# Designing a minibinder against a bacterial DUF86 domain-containing protein

Target, a DUF86 domain-containing protein: MAKVNIDVIRQISGDINYALAKLEKISHLHEDEFLHSEEKIDSAKYNLIVVIEGSIDICNHIVSRMGGRAPQDYADCFEVLRELSIFSSEFIDKLKSMAKFRNLIVHRYWKVDNKKVFAIINNNIADIKEYLQGIDQYLSKNIYHFT

Starting minibinder: MSLELLEGMSEEEQKAFLKSWRARAEKAAKRGGALGRFYAYLAARADRLEGEELDDFLRFVAEHDDDLDRRLRRRQ

Here is the predicted structure of the unmutated complex.
């Protein structure tokens, strides 16, 4: 079994945390301020993509090196984590919903509801923080080969 | 590129910078993936900006220019 590379996970986590900090600053705006600033809207969409893509990258790195079935597509890795019982089914559903929202931003950039973008920043980026903590706890508590 | 430098440029210098930025964004777009589509959308917007929309876009660019540079230097 190939080793999980902690340095890769730390690098991706750093990129995620940097983007989360930018999103947190945006979340302190009044909603009307956000909706009337194309710069803040574009920044929010950019940083959400970074956060969600980074979360998927960490997931794919772990599952490709931990055994179990191979993910069928880029976002399927969260389903593999459910099958390995690393997170509850309910939490995995939340992560999959974030991946669907990333797809909406990517494929319908001009048509996505910016009120929904703002709501996600205020209500759901905490799920990504919980995800990173859960990954760290899982790696710390289980028998792995680290590099 | 800092926002202070961009705001100190003449309109003509800002247009030249934005043209260069657009070319870099198009390169970043060709690398594909979700961020590739993001940069494709922004490159398309850069052609149509005027007035306050231009100013607002330059603020975005100043805040995220380092991110673009990192993407262009990263291996895929």
């Amino acid at each position: 079994m190939a080793k999980v590379n902690i340095d890769v996970i730390r690098q991706i986590s750093g990129d995620i945390n940097y983007a989360l900090a930018k999103l947190e600053k945006i979340s302190h705006l009044h909603e009307d301020e956000f909706l009337h600033s194309e710069e803040k809207i574009d920044s929010a969409k950019y940083n959400l993509i970074v956060v969600i893509e980074g979360s998927i990258d960490i997931c794919n790195h772990i599952v490709s090196r931990m055994g179990g079935r191979a993910p069928q597509d880029y976002a399927d890795c969260f389903e593999v984590l459910r099958e390995l019982s690393i997170f509850s089914s309910e939490f995995i559903d939340k992560l999959k919903s974030m991946a669907k929202f990333r797809n909406l931003i990517v494929h319908r950039y001009w048509k996505v509801d910016n009120k929904k973008v703002f709501a996600i920043i205020n209500n759901n980026i905490a799920d990504i923080k919980e995800y990173l903590q859960g990954i760290d706890q899982y790696l710390s508590k289980n028998i792995y080969h680290f590099t | 590129m800092s926002l202070e430098l961009l705001e100190g440029m003449s309109e003509e210098e800002q247009k030249a910078f934005l043209k260069s930025w657009r070319a870099r964004a198009e390169k970043a777009a060709k690398r594909g993936g979700a961020l590739g589509r993001f940069y494709a959308y922004l490159a398309a917007r850069a052609d149509r900006l005027e007035g306050e929309e231009l100013d607002d876009f330059l603020r975005f660019v100043a805040e995220h220019d380092d991110d673009l540079d990192r993407r262009l230097r990263r291996r895929q």

The complexes described here were predicted, and every effect on binding was assessed by computation rather than measured.

## Helices 3 and 4 and the target's acidic patch

The first variant, Y39I/D56W, was predicted to bind far worse than the starting design, which served as the initial reference. Binder D56, on helix 4, had hydrogen-bonded to the backbone of target E38 and E39, while binder Y39, on helix 3, only grazed target Y46. The variant could not be placed reliably on the target. A bulky tryptophan may fit poorly against that backbone, although Y39I could also have contributed.

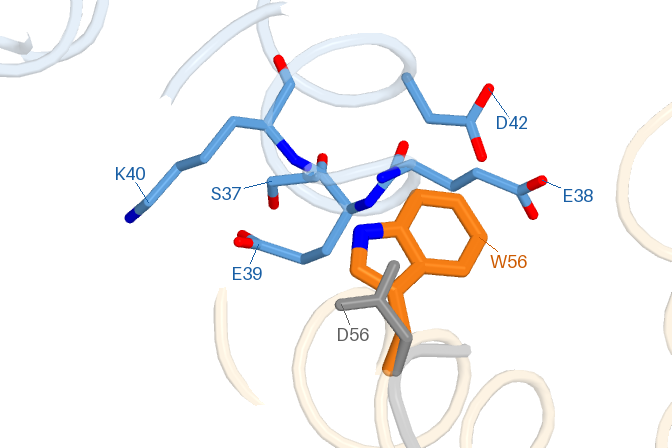
D56W near target E38, E39 and D42, overlaid on the reference pose, with the old side chain gray, the new one orange and target residues blue. Throughout, dashed lines are the polar contacts of just the one model drawn; the description keeps to bonds found in a majority of the models.

L42K/R45Q was predicted to weaken binding. Binder R45, on helix 3, had formed salt bridges with target E38 and D42 and rested against W110, but the neutral glutamine kept no lasting contact. The binder adopted another pose, in which its K42 hydrogen-bonded to the backbone of target V106. Losing the charge pairing plausibly loosened the original arrangement.

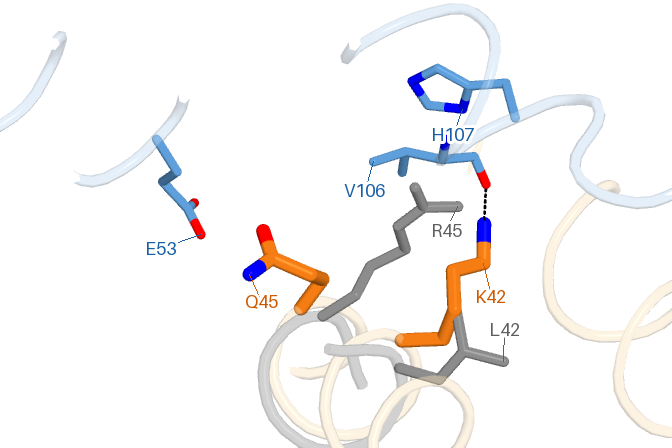
L42K/R45Q with target E53, V106 and H107, the old binder superimposed on the new pose.

With L54R/R71Y, the modelled interface improved, and this variant became the reference. Neither helix 4 position engaged the target consistently, before or after. Elsewhere, binder L42 settled against target Y109, and binder R45 lay more closely against target E38. Any benefit was presumably indirect, and it could not be assigned to either mutation.

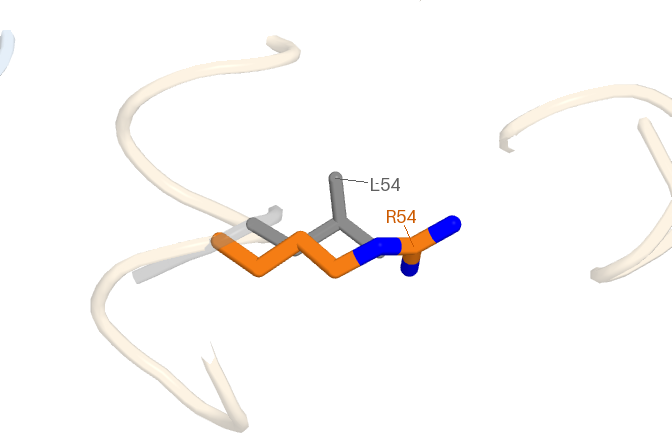
L54R on the binder, with no target residue near enough to draw.

## Helix 3 and the target's hydrophobic surface

F38D/R45K was predicted to impair binding severely. Binder F38 had sat among target Y46, I49 and Y109, a largely nonpolar setting where burying a carboxylate would be costly. Lysine kept the positive charge of binder R45 but lacked its reach and broad hydrogen-bonding group. With no dependable pose for the variant, the two effects could not be separated.

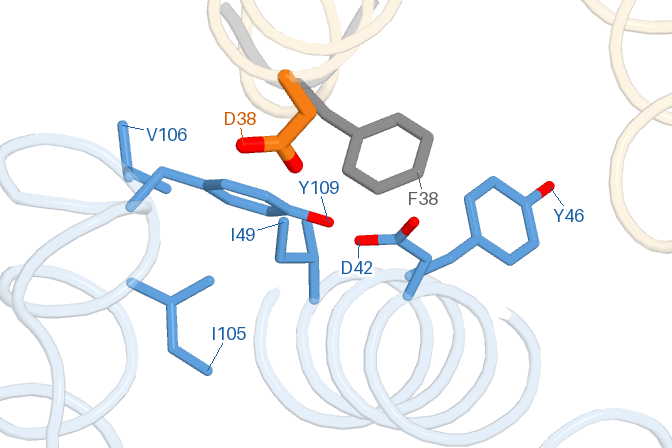
F38D among target Y46, I49 and Y109, overlaid on the reference pose.

The modelled interface deteriorated sharply with F38Y/Y71E. In a different pose, binder Y38 touched target I49, Y109 and W110 and hydrogen-bonded to the backbone of V106, but it had left Y46. The added hydroxyl may have been hard to accommodate in the original site. Binder position 71 made no persistent contact as either residue, though an indirect effect remained possible.

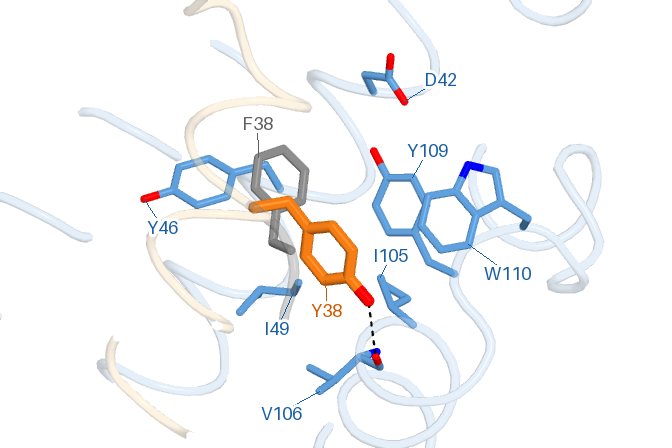
F38Y with target Y46, I49, V106, Y109 and W110.

R37Q/L42I was predicted to strengthen binding, and both helix 3 mutations were carried forward. Binder Q37 still leaned on target V106 but gave up the arginine's hydrogen bond to that backbone and its contact with H107. Binder I42 lay against target D42, whereas leucine had met Y109. Binder Y41 also lost its hydrogen bond to the target H107 backbone, and binder F60 its contact with target S43. These mostly subtractive changes did not explain the gain.

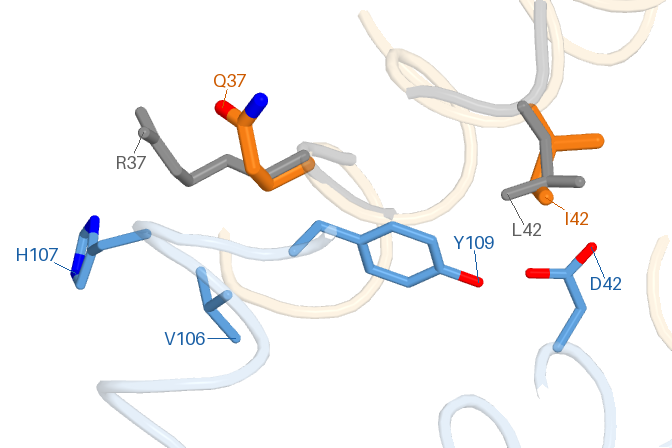
R37Q/L42I with target D42, V106, H107 and Y109.

A34K/D67V was predicted to bind much worse, and no credible pose emerged. Binder A34, on helix 3, had been tucked against target E53, and binder D67, on helix 4, against target Y46. A lysine might seem a natural partner for E53, but a site that suits alanine may leave no room for one. Valine also removed a negative charge and is a poorer helix former than many nonpolar residues.

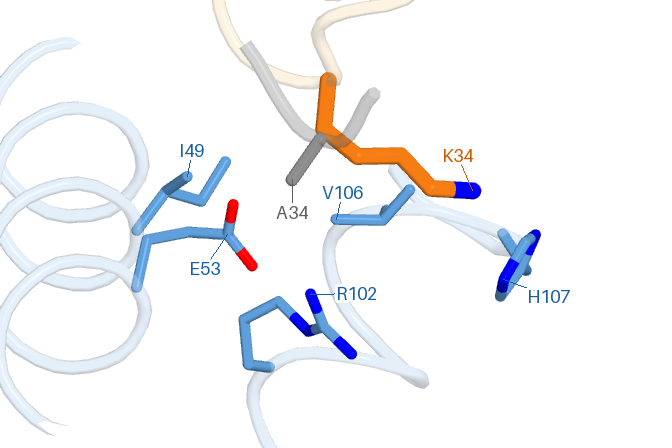
A34K near target E53, R102 and V106, overlaid on the reference pose.

## The aromatic residues of the interface

For F38L/Y41Q, the prediction was a large loss of binding. Binder L38 still reached target Y46 and Y109, but not I49. Binder Q41 preserved the tyrosine's hydrogen bond to the target V106 backbone and its contact with Y109, yet lost W110. New contacts between binder Y39 and target Y46 did not compensate, and binder E63 came near the like-charged target E39. The smaller side chains probably covered the nonpolar surface less completely.

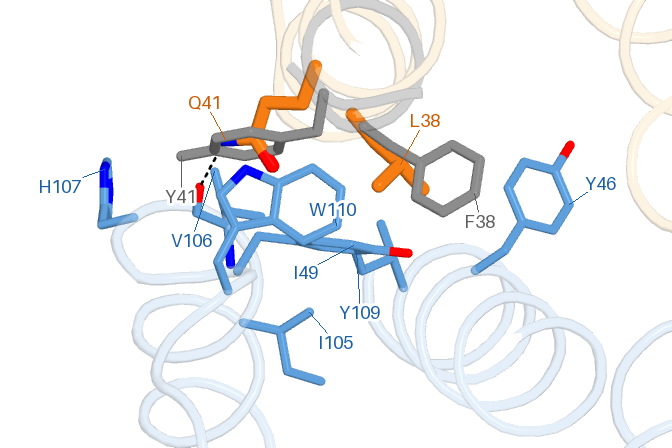
F38L/Y41Q with target Y46, I49, V106, Y109 and W110.

F38H/Y41F was also predicted to weaken binding greatly, leaving the binder's placement uncertain. Both positions remained aromatic, but histidine is smaller and more polar than binder F38. Phenylalanine lacks the hydroxyl with which binder Y41 could bond to the target V106 backbone. Rings alone were evidently insufficient, although either mutation might have been responsible.

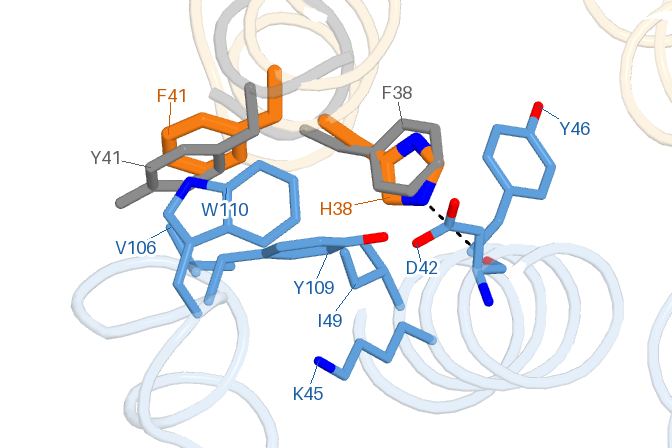
F38H/Y41F with target Y46, I49, V106, Y109 and W110.

The modelled interface became far poorer with F38S/F60L, which yielded no trustworthy pose. Serine at binder position 38 could hardly fill the space among target Y46, I49 and Y109. On helix 4, leucine replaced a ring that had lain across target E39 and D42. The pair likely stripped packing surface from both contacting helices.

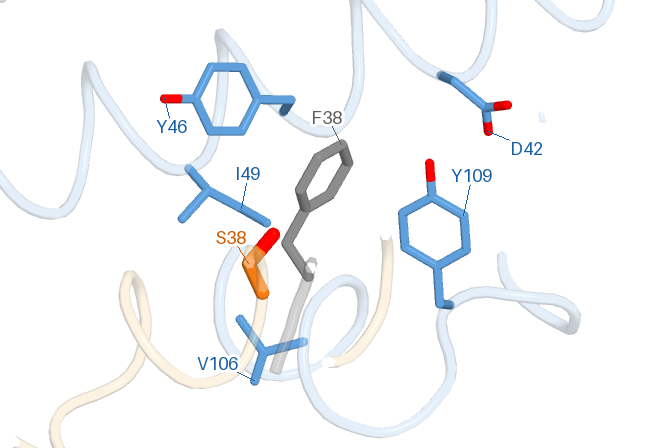
F38S with target Y46, I49 and Y109.

## Helix 1 and the loop after helix 3

E4A/L49A was predicted to improve binding and became the new reference. Binder position 4 lay in helix 1 and position 49 in the loop, and neither held a stable target contact in either design. Binder A34 regained the contact with target V106 that it had in the starting design. A subtle adjustment of the binder's own fold was one possible cause, but the contacts offered little explanation.

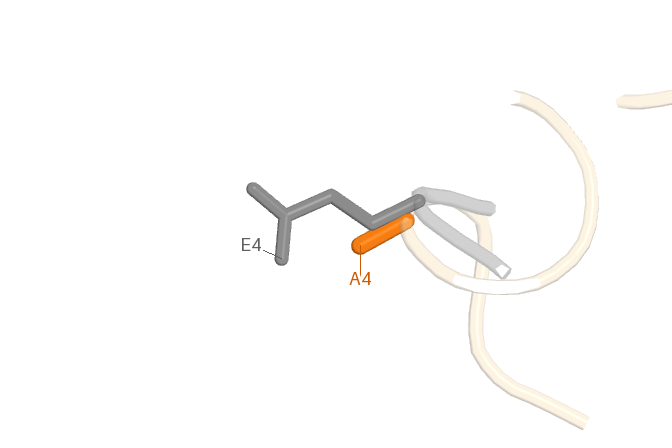
E4A on the binder, with no target residue within drawing range.

## Charged positions and the nonpolar center

R45M/D67K was predicted to bind far worse than this reference, and its pose was unresolved. Methionine is long and flexible, but it cannot reproduce the salt bridges from binder R45 to target E38 and D42. Lysine reversed the charge of binder D67, which adjoined target Y46 and had paired with target K22 in the starting design. Either change could have spoiled the charge complementarity.

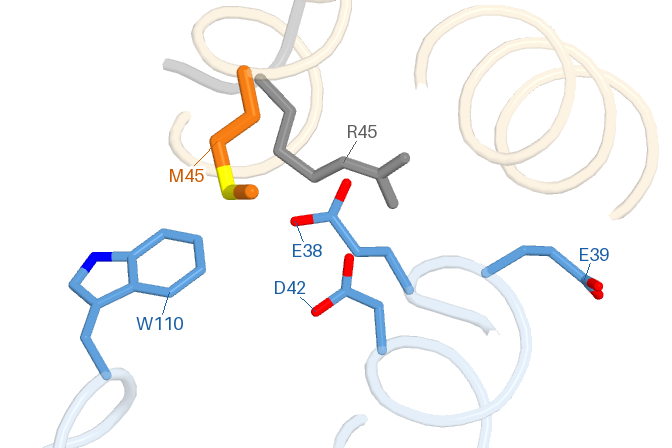
R45M near target E38, D42 and W110, overlaid on the reference pose.

F38L/R70E was predicted to impair binding substantially. Binder L38 again missed target I49, while E70, on helix 4, lost the arginine's faint contact with target Y18. The pose shifted, bringing binder A34 against target R102 and giving binder Q37 a hydrogen bond to target H107, but breaking the bond from binder Y41 to the target V106 backbone. Leucine had now fared badly with different partner mutations, which suggested that it was an inadequate substitute for F38.

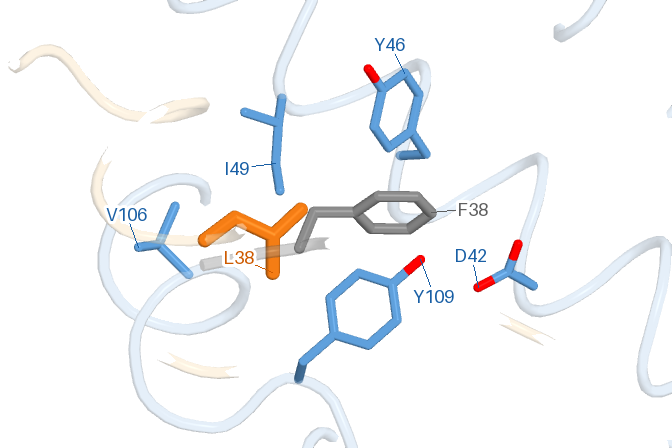
F38L with target Y46, I49 and Y109.

Y39M/Y41W brought a steep deterioration of the modelled interface, with no convincing pose. Binder Y39 had only brushed target Y46, whereas binder Y41 had nestled against target Y109 and W110 and bonded to the V106 backbone. Tryptophan is wider and holds its hydrogen-bond donor in a different place, so it may have failed to serve both roles. Y39M could also have disturbed the binder's own packing.

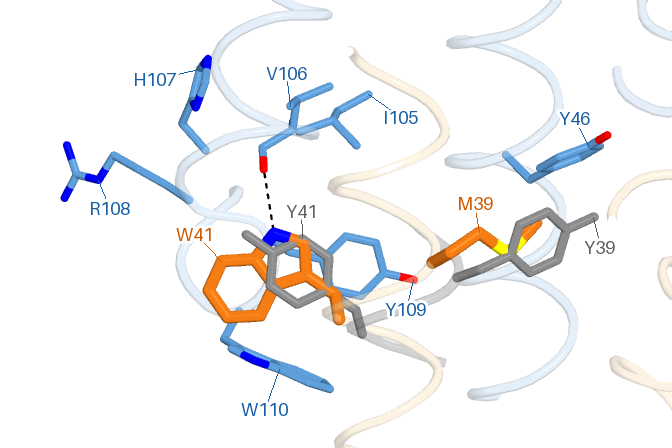
Y39M/Y41W with target Y46, V106, Y109 and W110.

L35F/F38M was predicted to bind markedly worse. On helix 3, binder F35 kept the leucine's contacts with target Y46 and I49 and extended to V50 and E53. Binder M38 retained the phenylalanine's partners and added target K45. Binder Y39 engaged target Y46, and binder D67 paired with target K22, though binder A34 left target V106. The broader contacts did not account for the loss; a flexible methionine may simply have fitted less well than a rigid ring.

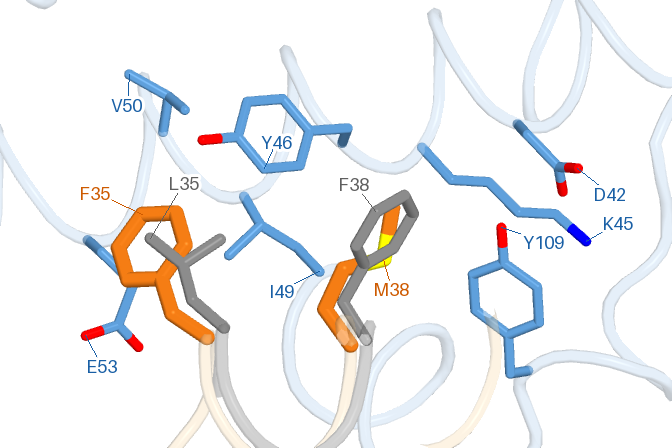
L35F/F38M with target K45, Y46, I49, V50, E53 and Y109.

A large drop in binding was predicted for R45Q/R48E. Both helix 3 arginines had formed salt bridges with target E38, and R45 also with target D42. Neither replacement stayed in contact, and the binder took up a different pose. The loss exceeded that of L42K/R45Q, consistent with an added penalty for turning a positive charge negative beside an acidic patch, although the references and partner mutations differed.

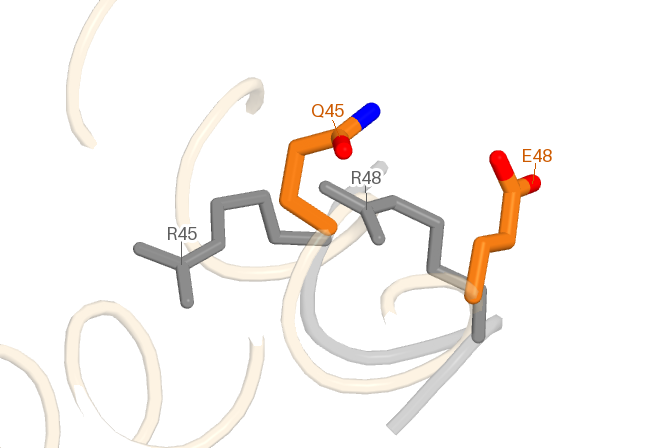
R45Q/R48E, with the old binder superimposed on the new pose and no target residue close enough to draw.

L35A/Y39L was predicted to weaken binding. Binder A35 only skimmed target Y46 and I49, which leucine had contacted firmly, while binder L39 moved against Y46. Binder F38 gained contacts with target D42 and K45, but binder Y41 lost its hydrogen bond to the target V106 backbone. Alanine probably left a gap that these rearrangements did not make good.

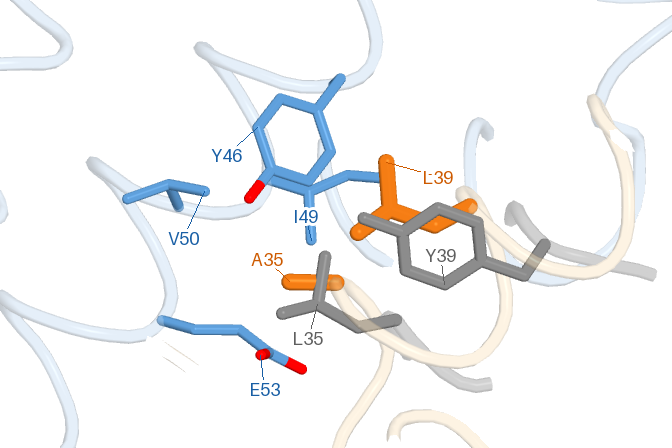
L35A/Y39L with target Y46, I49, V50 and E53.

## What the target wants from a binder

The best design was the reference established by E4A/L49A, carrying E4A/R37Q/L42I/L49A/L54R/R71Y in all. It was predicted to bind far better than the starting design, with a confidently modelled interface.

Final minibinder: MSLALLEGMSEEEQKAFLKSWRARAEKAAKRGGALGQFYAYIAARADRAEGEERDDFLRFVAEHDDDLDRYLRRRQ

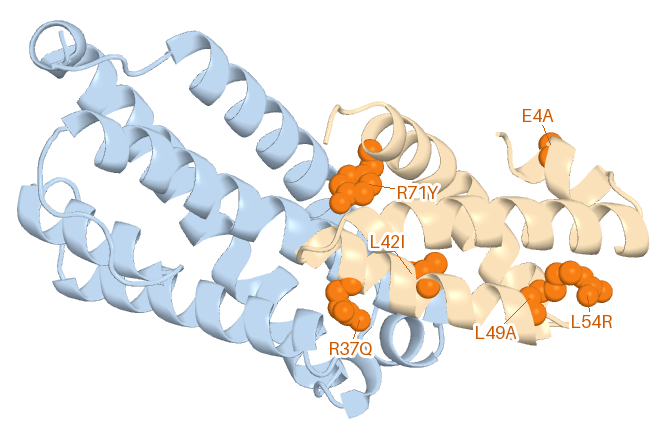
The whole final complex, with the target pale blue, the binder pale orange and side chains that differ from the start as orange spheres.

Because mutations came in pairs, the preferences at individual positions remained inferences. The predictions favored a closely fitted nonpolar center on binder helix 3: phenylalanine at 38 among target Y46, I49 and Y109, leucine at 35 beside it, and a small alanine at 34 against target E53 and V106. At binder position 41 they favored tyrosine, which combined contact with target Y109 and W110 and a hydrogen bond to the V106 backbone. Glutamine at 37 and isoleucine at 42 were favored together.

Facing target E38 and D42, the predictions favored binder R45, supported by R48. On helix 4, the best model kept binder D56 at the target E39 backbone, F60 over target E39 and D42, and D67 against target Y46. Binder R59, H64, E63 and R74 met target E39, S43, K22 and D15, respectively, but were never varied.

The predictions argued against replacing binder F38, Y41 or R45, even with similar residues, and against bulk at positions 34 and 56 or an acid at 48. The favorable variants left those positions intact and mostly altered residues away from the target.